Researcher: The target is an amphibian transcobalamin-like C-terminal domain-containing protein.

Target sequence: MLENMPLILHWTAFLILVSYPGVFNEATPLISVEYTIVNNLMGENFKHSIQVLVPEGSVLLQVMKKAAEIRPKEFSFSTEETSLGPFVTAINNLSGSSNEKTYWQFFSEERPLEEGVGTYKTYNKEHILAIFSKF

Starting binder: SEIKKIVELAKRVKKNGSESDKKELKRLMKENGIGGEFDLALLFMFDDFTPEELEEALEKHIKERQKQ

Structure prediction before any mutation:
Amino acid sequence: MLENMPLILHWTAFLILVSYPGVFNEATPLISVEYTIVNNLMGENFKHSIQVLVPEGSVLLQVMKKAAEIRPKEFSFSTEETSLGPFVTAINNLSGSSNEKTYWQFFSEERPLEEGVGTYKTYNKEHILAIFSKF
Amino acid sequence: SEIKKIVELAKRVKKNGSESDKKELKRLMKENGIGGEFDLALLFMFDDFTPEELEEALEKHIKERQKQ
Repeated sequence: MLENMPLILHWTAFLILVSYPGVFNEATPLISVEYTIVNNLMGENFKHSIQVLVPEGSVLLQVMKKAAEIRPKEFSFSTEETSLGPFVTAINNLSGSSNEKTYWQFFSEERPLEEGVGTYKTYNKEHILAIFSKF
Repeated sequence: SEIKKIVELAKRVKKNGSESDKKELKRLMKENGIGGEFDLALLFMFDDFTPEELEEALEKHIKERQKQ
């Protein structure tokens, strides 16, 4: 039903929806992103994975928000705004610390991300990994 | 070097975030493949590094990413 079953069943409704303001996003297909959080560094170890559906073109922050909506106990997170965008300070109540030089490091398909969570655009069937890491 | 400029701009933005400095910093970081969570943590969240330590850490991290 996430594929806008009413829109598919109503091809004439699709044409109507395109004709009114703010509807362009309804034609955007959903993509599936696997999002895993891992801590083996501090406190109680954990590893949690979730599959989330987001519109194509969604940034990683939107994936994280969807995960937190579905499973808030494990996937809740905090950000701090920087002059360069949001910085993830905590996931699953585990906060990074400048004193301990710990932070949440993000990877896509085993490659460290070179963009922050507010700008990195996800893609279908991508595997995102957040690992609690130390410098 | 551009890494040195990035570190100097980041420290200035952290203290006195003028809009022109922020724009230039974003441009330089994008051109050098800098902007991930490690880079943001290093430049903005950790207060106990000298400029030289920041430059060294960024250069090392960039080199490691290029070794894919």

Modeller: Every structure and effect on binding here is a computed prediction, plausible but unmeasured.

Researcher: The first round changes binder phenylalanine 44 to serine. What happens?

Modeller: The predicted effect is neutral, so the starting design remains the reference. In helix 3, the phenylalanine rests against target Leu84. Serine instead hydrogen-bonds to target Glu80 and touches Phe87, apparently an even trade.

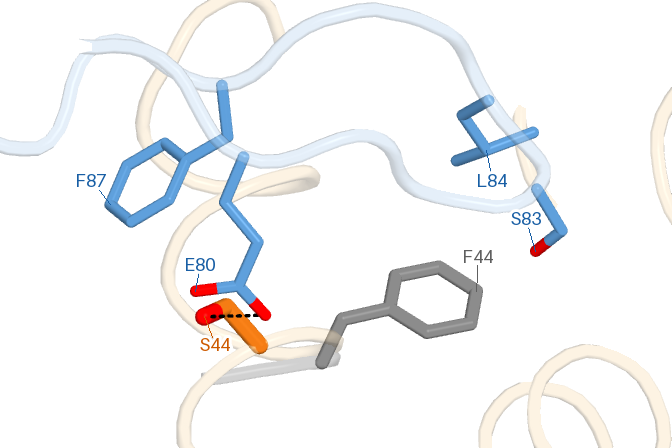
Phenylalanine 44 to serine, with the old side chain gray, the new one orange, and target Glu80, Ser83, Leu84 and Phe87 blue. In every panel, a dashed line is a polar contact in that particular model; the text goes by what most predictions agree on, which may be fewer bonds.

Researcher: And leucine 42 to asparagine, in the same helix?

Modeller: That is expected to reduce affinity. Leucine lies against target Phe135, whereas with asparagine the binder cannot be placed reliably. A polar amide is probably a poor partner for that ring.

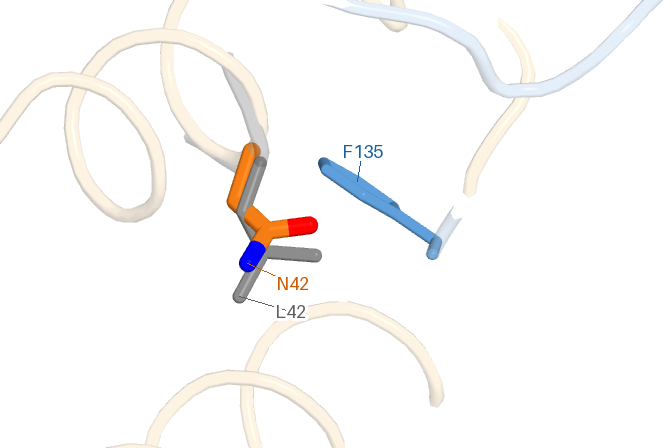
Leucine 42 to asparagine, with target Phe135.

Researcher: What about glutamate 37 to phenylalanine, also in helix 3?

Modeller: It scores below the reference. Glutamate touches target Phe87 and Phe106 and hydrogen-bonds to the Val88 backbone. A phenylalanine side chain cannot make that bond, which may be why the binding arrangement becomes uncertain.

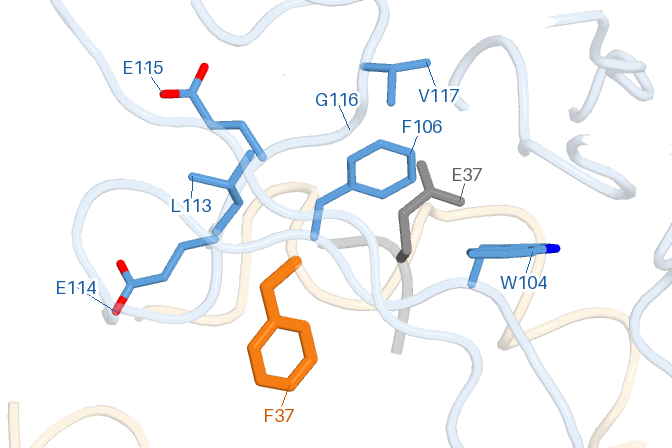
Glutamate 37 to phenylalanine, overlaid on the earlier pose, with target Trp104, Phe106 and Leu113 through Val117.

Researcher: In helix 2, how does lysine 26 to methionine fare?

Modeller: It scores level with the reference, so lysine stays. Both contact target Leu84, suggesting that the hydrocarbon part of lysine serves as well as methionine.

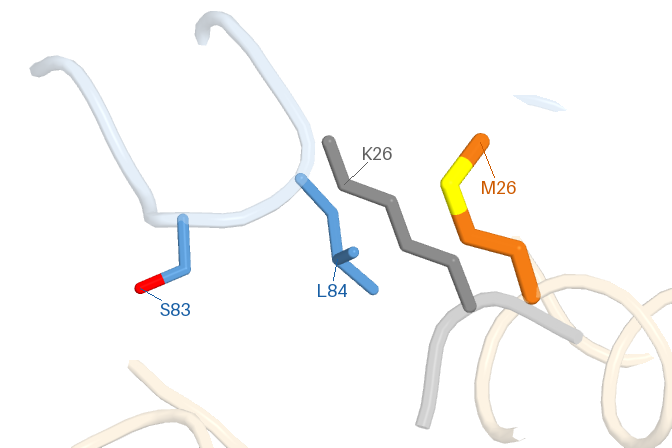
Lysine 26 to methionine, with target Ser83 and Leu84.

Researcher: Leucine 40 to methionine, in helix 3?

Modeller: Expected affinity is about the same, and the swap is dropped. Methionine keeps leucine's contacts with target Leu84 and Phe87 and adds Thr82. Binder Asp48 also gains a salt bridge to target Lys101, but the extra contacts bring no evident benefit.

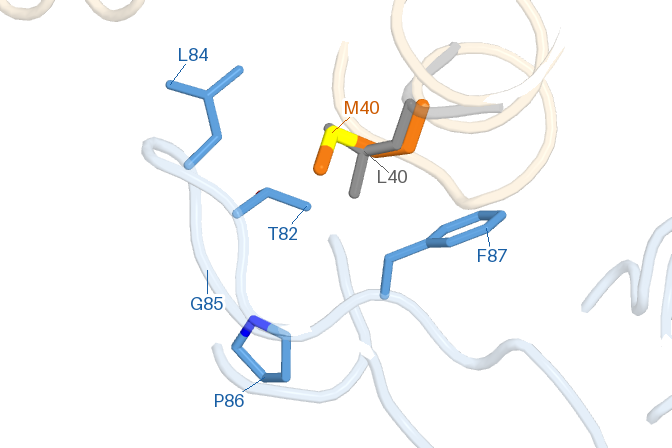
Leucine 40 to methionine, with target Thr82, Leu84 and Phe87.

Researcher: What does isoleucine 34 to asparagine do?

Modeller: Its predicted effect is neutral, leaving the reference unchanged. This loop isoleucine only grazes target Glu114, and asparagine finds no lasting partner, so there is probably little to lose.

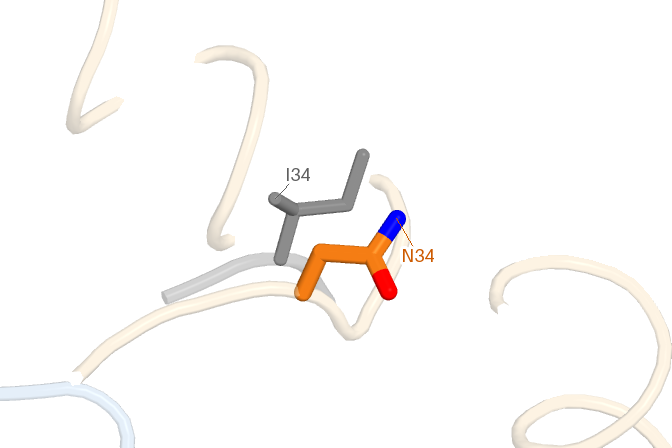
Isoleucine 34 to asparagine, with the old binder overlaid on the new pose and no target residue close enough to draw.

Researcher: And valine 13 to alanine, in helix 1?

Modeller: The two score about equally, so valine stays. Either residue just brushes target Ser83. New contacts from binder Asp47 and Asp48 to target Ser98 and Lys101 make no apparent difference.

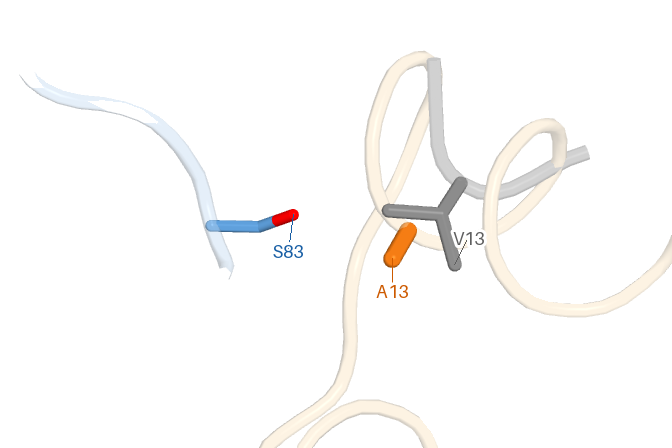
Valine 13 to alanine, with target Ser83.

Researcher: How about phenylalanine 38 to glutamate, in helix 3?

Modeller: This swap is expected to enhance affinity and becomes the reference. Phenylalanine sits against target Tyr103 and Phe135. Glutamate keeps Tyr103, gives up Phe135 and hydrogen-bonds to target Gln105, so a polar tip may suit this spot. The links from binder Asp47 and Asp48 to target Ser98 and Lys101 also appear, though similar ones accompany neutral swaps.

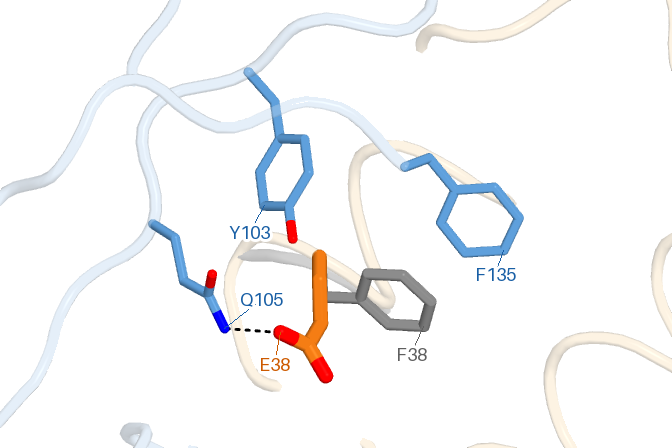
Phenylalanine 38 to glutamate, with target Tyr103, Gln105 and Phe135.

Researcher: On that reference, phenylalanine 44 to valine?

Modeller: The predicted effect is positive, and valine is carried forward. Contact shifts from target Leu84 to Thr82 and Phe87. Serine also reaches Phe87 in the earlier design without a gain, so a compact, nonpolar side chain may fit best.

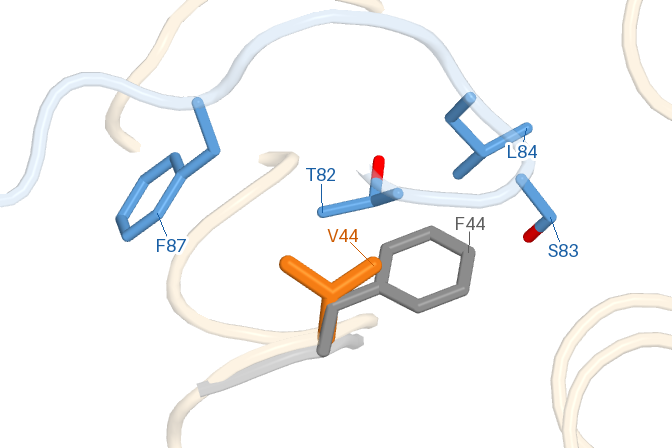
Phenylalanine 44 to valine, with target Thr82, Leu84 and Phe87.

Researcher: What comes of leucine 40 to asparagine?

Modeller: It scores below the reference. Both residues touch target Leu84 and Phe87, but binder Glu37 loses its packing against target Val88. Since methionine is tolerated here, the likely cost is putting an amide against a hydrophobic surface.

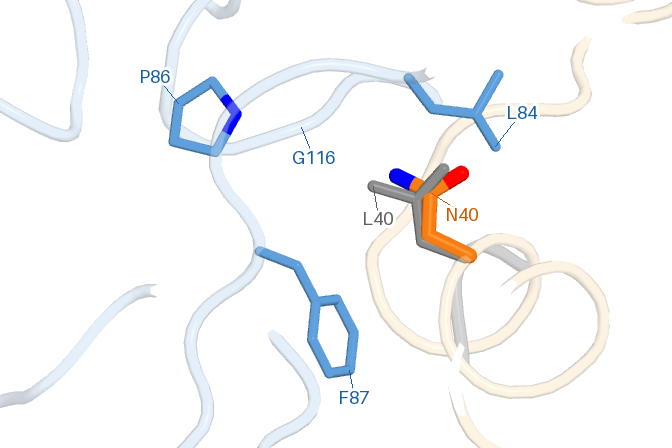
Leucine 40 to asparagine, with target Leu84, Pro86, Phe87 and Gly116.

Researcher: Leucine 42 to serine?

Modeller: That is expected to reduce affinity sharply. Leucine's contact with target Phe135 gives way to a complex with no dependable arrangement. Serine is probably too small and polar to substitute.

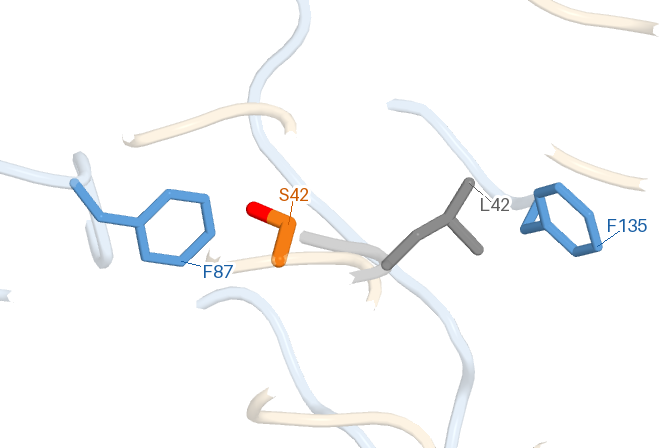
Leucine 42 to serine, overlaid on the earlier pose, with target Phe87 and Phe135.

Researcher: This round combines leucine 25 to threonine, leucine 42 to glutamate and arginine 65 to glutamine. The result?

Modeller: The predicted effect is strongly negative. In the reference, binder Leu25 meets target Leu84, Leu42 meets target Phe135, and Arg65 lies along target Pro112 and Glu114. The variant has no trustworthy placement. Earlier rounds make position 42 a suspect, but the swaps cannot be separated.

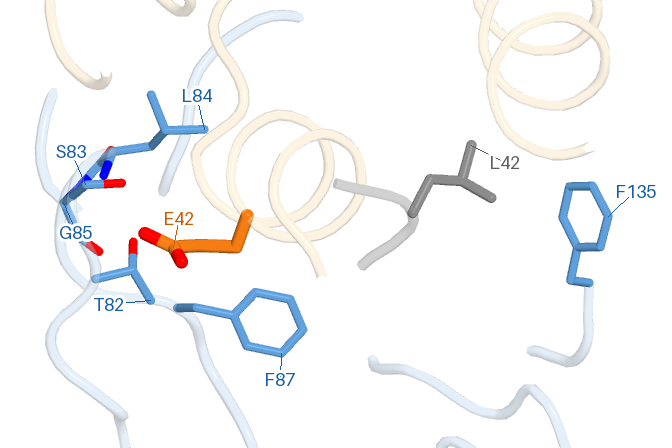
Leucine 42 to glutamate, overlaid on the earlier pose, with target residues including Leu84, Phe87 and Phe135.

Researcher: What about glutamate 37 to glutamine, alanine 41 to leucine and methionine 45 to phenylalanine together?

Modeller: The combination scores above the reference and replaces it. Gln37 keeps the hydrogen bond to the target's Val88 backbone, adds one to the Trp104 backbone and touches Tyr103. Unlike a carboxylate, its amide can both donate and accept. Leu41 retains alanine's contacts with target Phe87 and Tyr103 and extends to Phe135. Phe45 keeps target Phe87 while trading Gly96 for Glu80 and Thr82.

Binder Phe46 and Asp47 lose contacts around target Ser98. Fuller packing and better hydrogen bonding may outweigh that, but no single swap can take the credit.

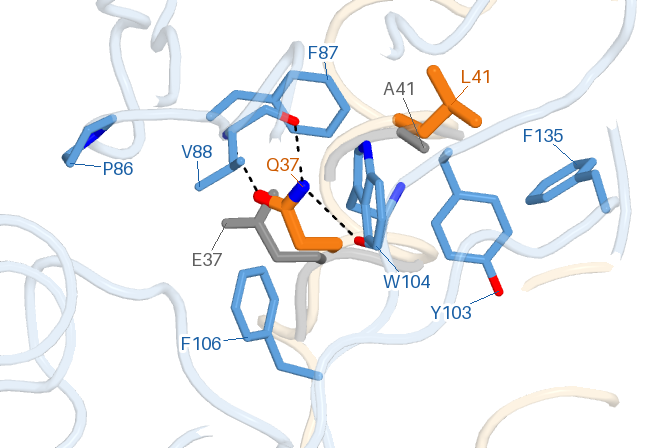
Glutamate 37 to glutamine and alanine 41 to leucine, with target Phe87, Val88, Tyr103, Trp104, Phe106 and Phe135.

Researcher: Isoleucine 34 to leucine?

Modeller: No real change in affinity is expected, so isoleucine stays. Both only skim target Glu114 from the loop, and a new contact between binder Lys30 and that glutamate brings no clear gain.

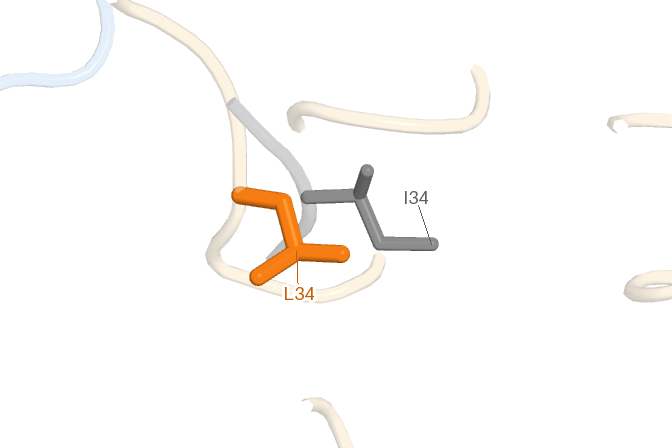
Isoleucine 34 to leucine, with the old binder overlaid on the new pose and no target residue near enough to show.

Researcher: How do lysine 22 to glycine, leucine 41 to isoleucine and valine 44 to alanine fare together?

Modeller: They score far below the reference. Glycine loses lysine's faint touch on target Ser83, and binder Lys26 leaves target Leu84. Yet Ile41 keeps the same aromatic partners, and Ala44, like valine in this reference, meets target Thr82. The contacts hardly explain so large a drop. Glycine may weaken helix 2, or the other swaps may loosen the fit.

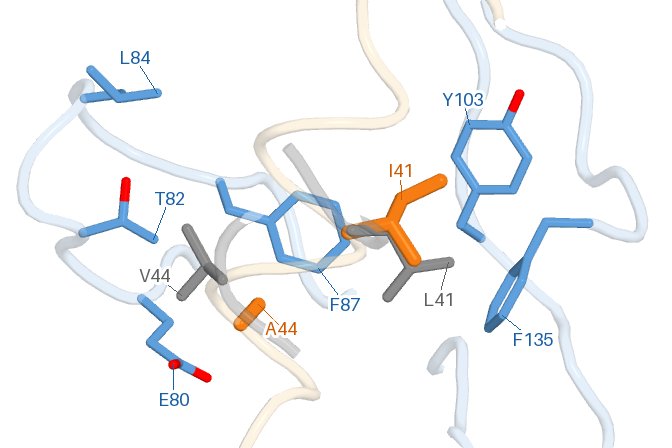
Leucine 41 to isoleucine and valine 44 to alanine, with target Thr82, Phe87, Tyr103 and Phe135.

Researcher: And valine 44 to proline?

Modeller: A large reduction in affinity is expected. The contact with target Thr82 disappears, and binder His61 loses target Phe135. Proline lacks the backbone hydrogen needed for helical bonding, so it plausibly distorts helix 3.

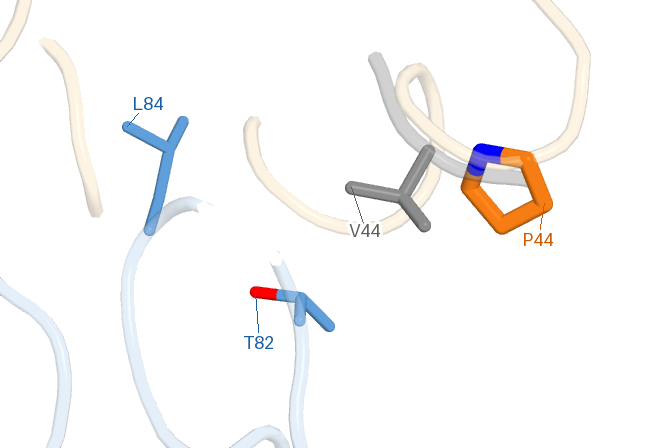
Valine 44 to proline, with target Thr82 and Leu84.

Researcher: Leucine 42 to valine?

Modeller: The predicted effect is strongly negative, so leucine stays. Valine makes no stable contact with the target, where leucine reaches Phe135. Being nonpolar seems insufficient. Leucine's reach, and perhaps its greater preference for helices, may matter too.

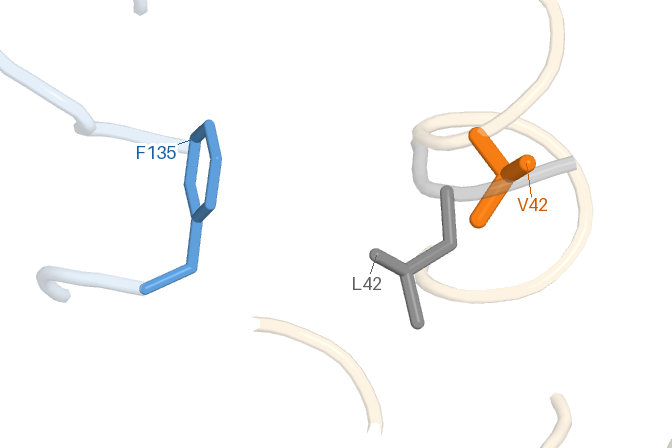
Leucine 42 to valine, with target Phe135.

Researcher: In helix 4, histidine 61 to methionine?

Modeller: It is expected to enhance affinity and joins the reference. Both residues contact target Phe135, so a change of partner does not explain the gain. Flexible, nonpolar methionine may settle against the ring better.

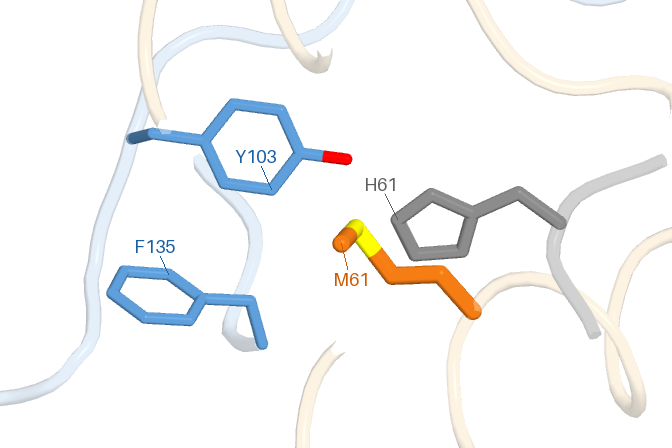
Histidine 61 to methionine, with target Tyr103 and Phe135.

Researcher: Which design is best overall?

Modeller: The one carrying Gln37, Glu38, Leu41, Val44, Phe45 and Met61. It scores far above the start, and its interface is predicted with confidence.

Final binder: SEIKKIVELAKRVKKNGSESDKKELKRLMKENGIGGQEDLLLLVFFDDFTPEELEEALEKMIKERQKQ

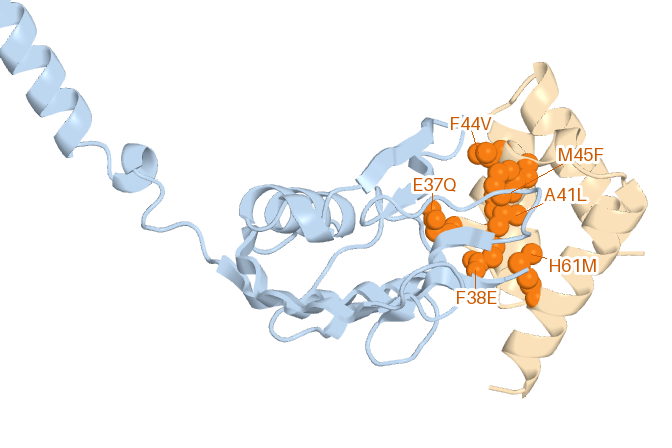
The final complex, with the target pale blue, the binder pale orange and side chains that differ from the start as orange spheres.

Researcher: What does this target want from a binder?

Modeller: The predictions favor an interface built around helix 3, with nonpolar side chains covering target Leu84, Phe87, Tyr103 and Phe135. That means leucine or methionine at binder position 40 and compact valine at 44. Leu41 and Phe45 are favored as a set with Gln37, whose amide bonds to the target backbone at Val88 and Trp104. Binder Phe45 ends up against target Phe135, as do Phe49 and the favored Met61.

Glutamate is preferred over phenylalanine at 38, where it hydrogen-bonds to target Tyr103 in the final model. Binder Gly36 adds a backbone bond to target Glu114, while Lys22 and Lys26 flank target Leu84.

The predictions also favor keeping Leu42. Every replacement fares worse, although it is not among the final model's contacts and may partly support the binder's own fold. They argue against phenylalanine at 37, asparagine at 40 and proline at 44, and show little to gain from the swaps at 13, 26 and 34.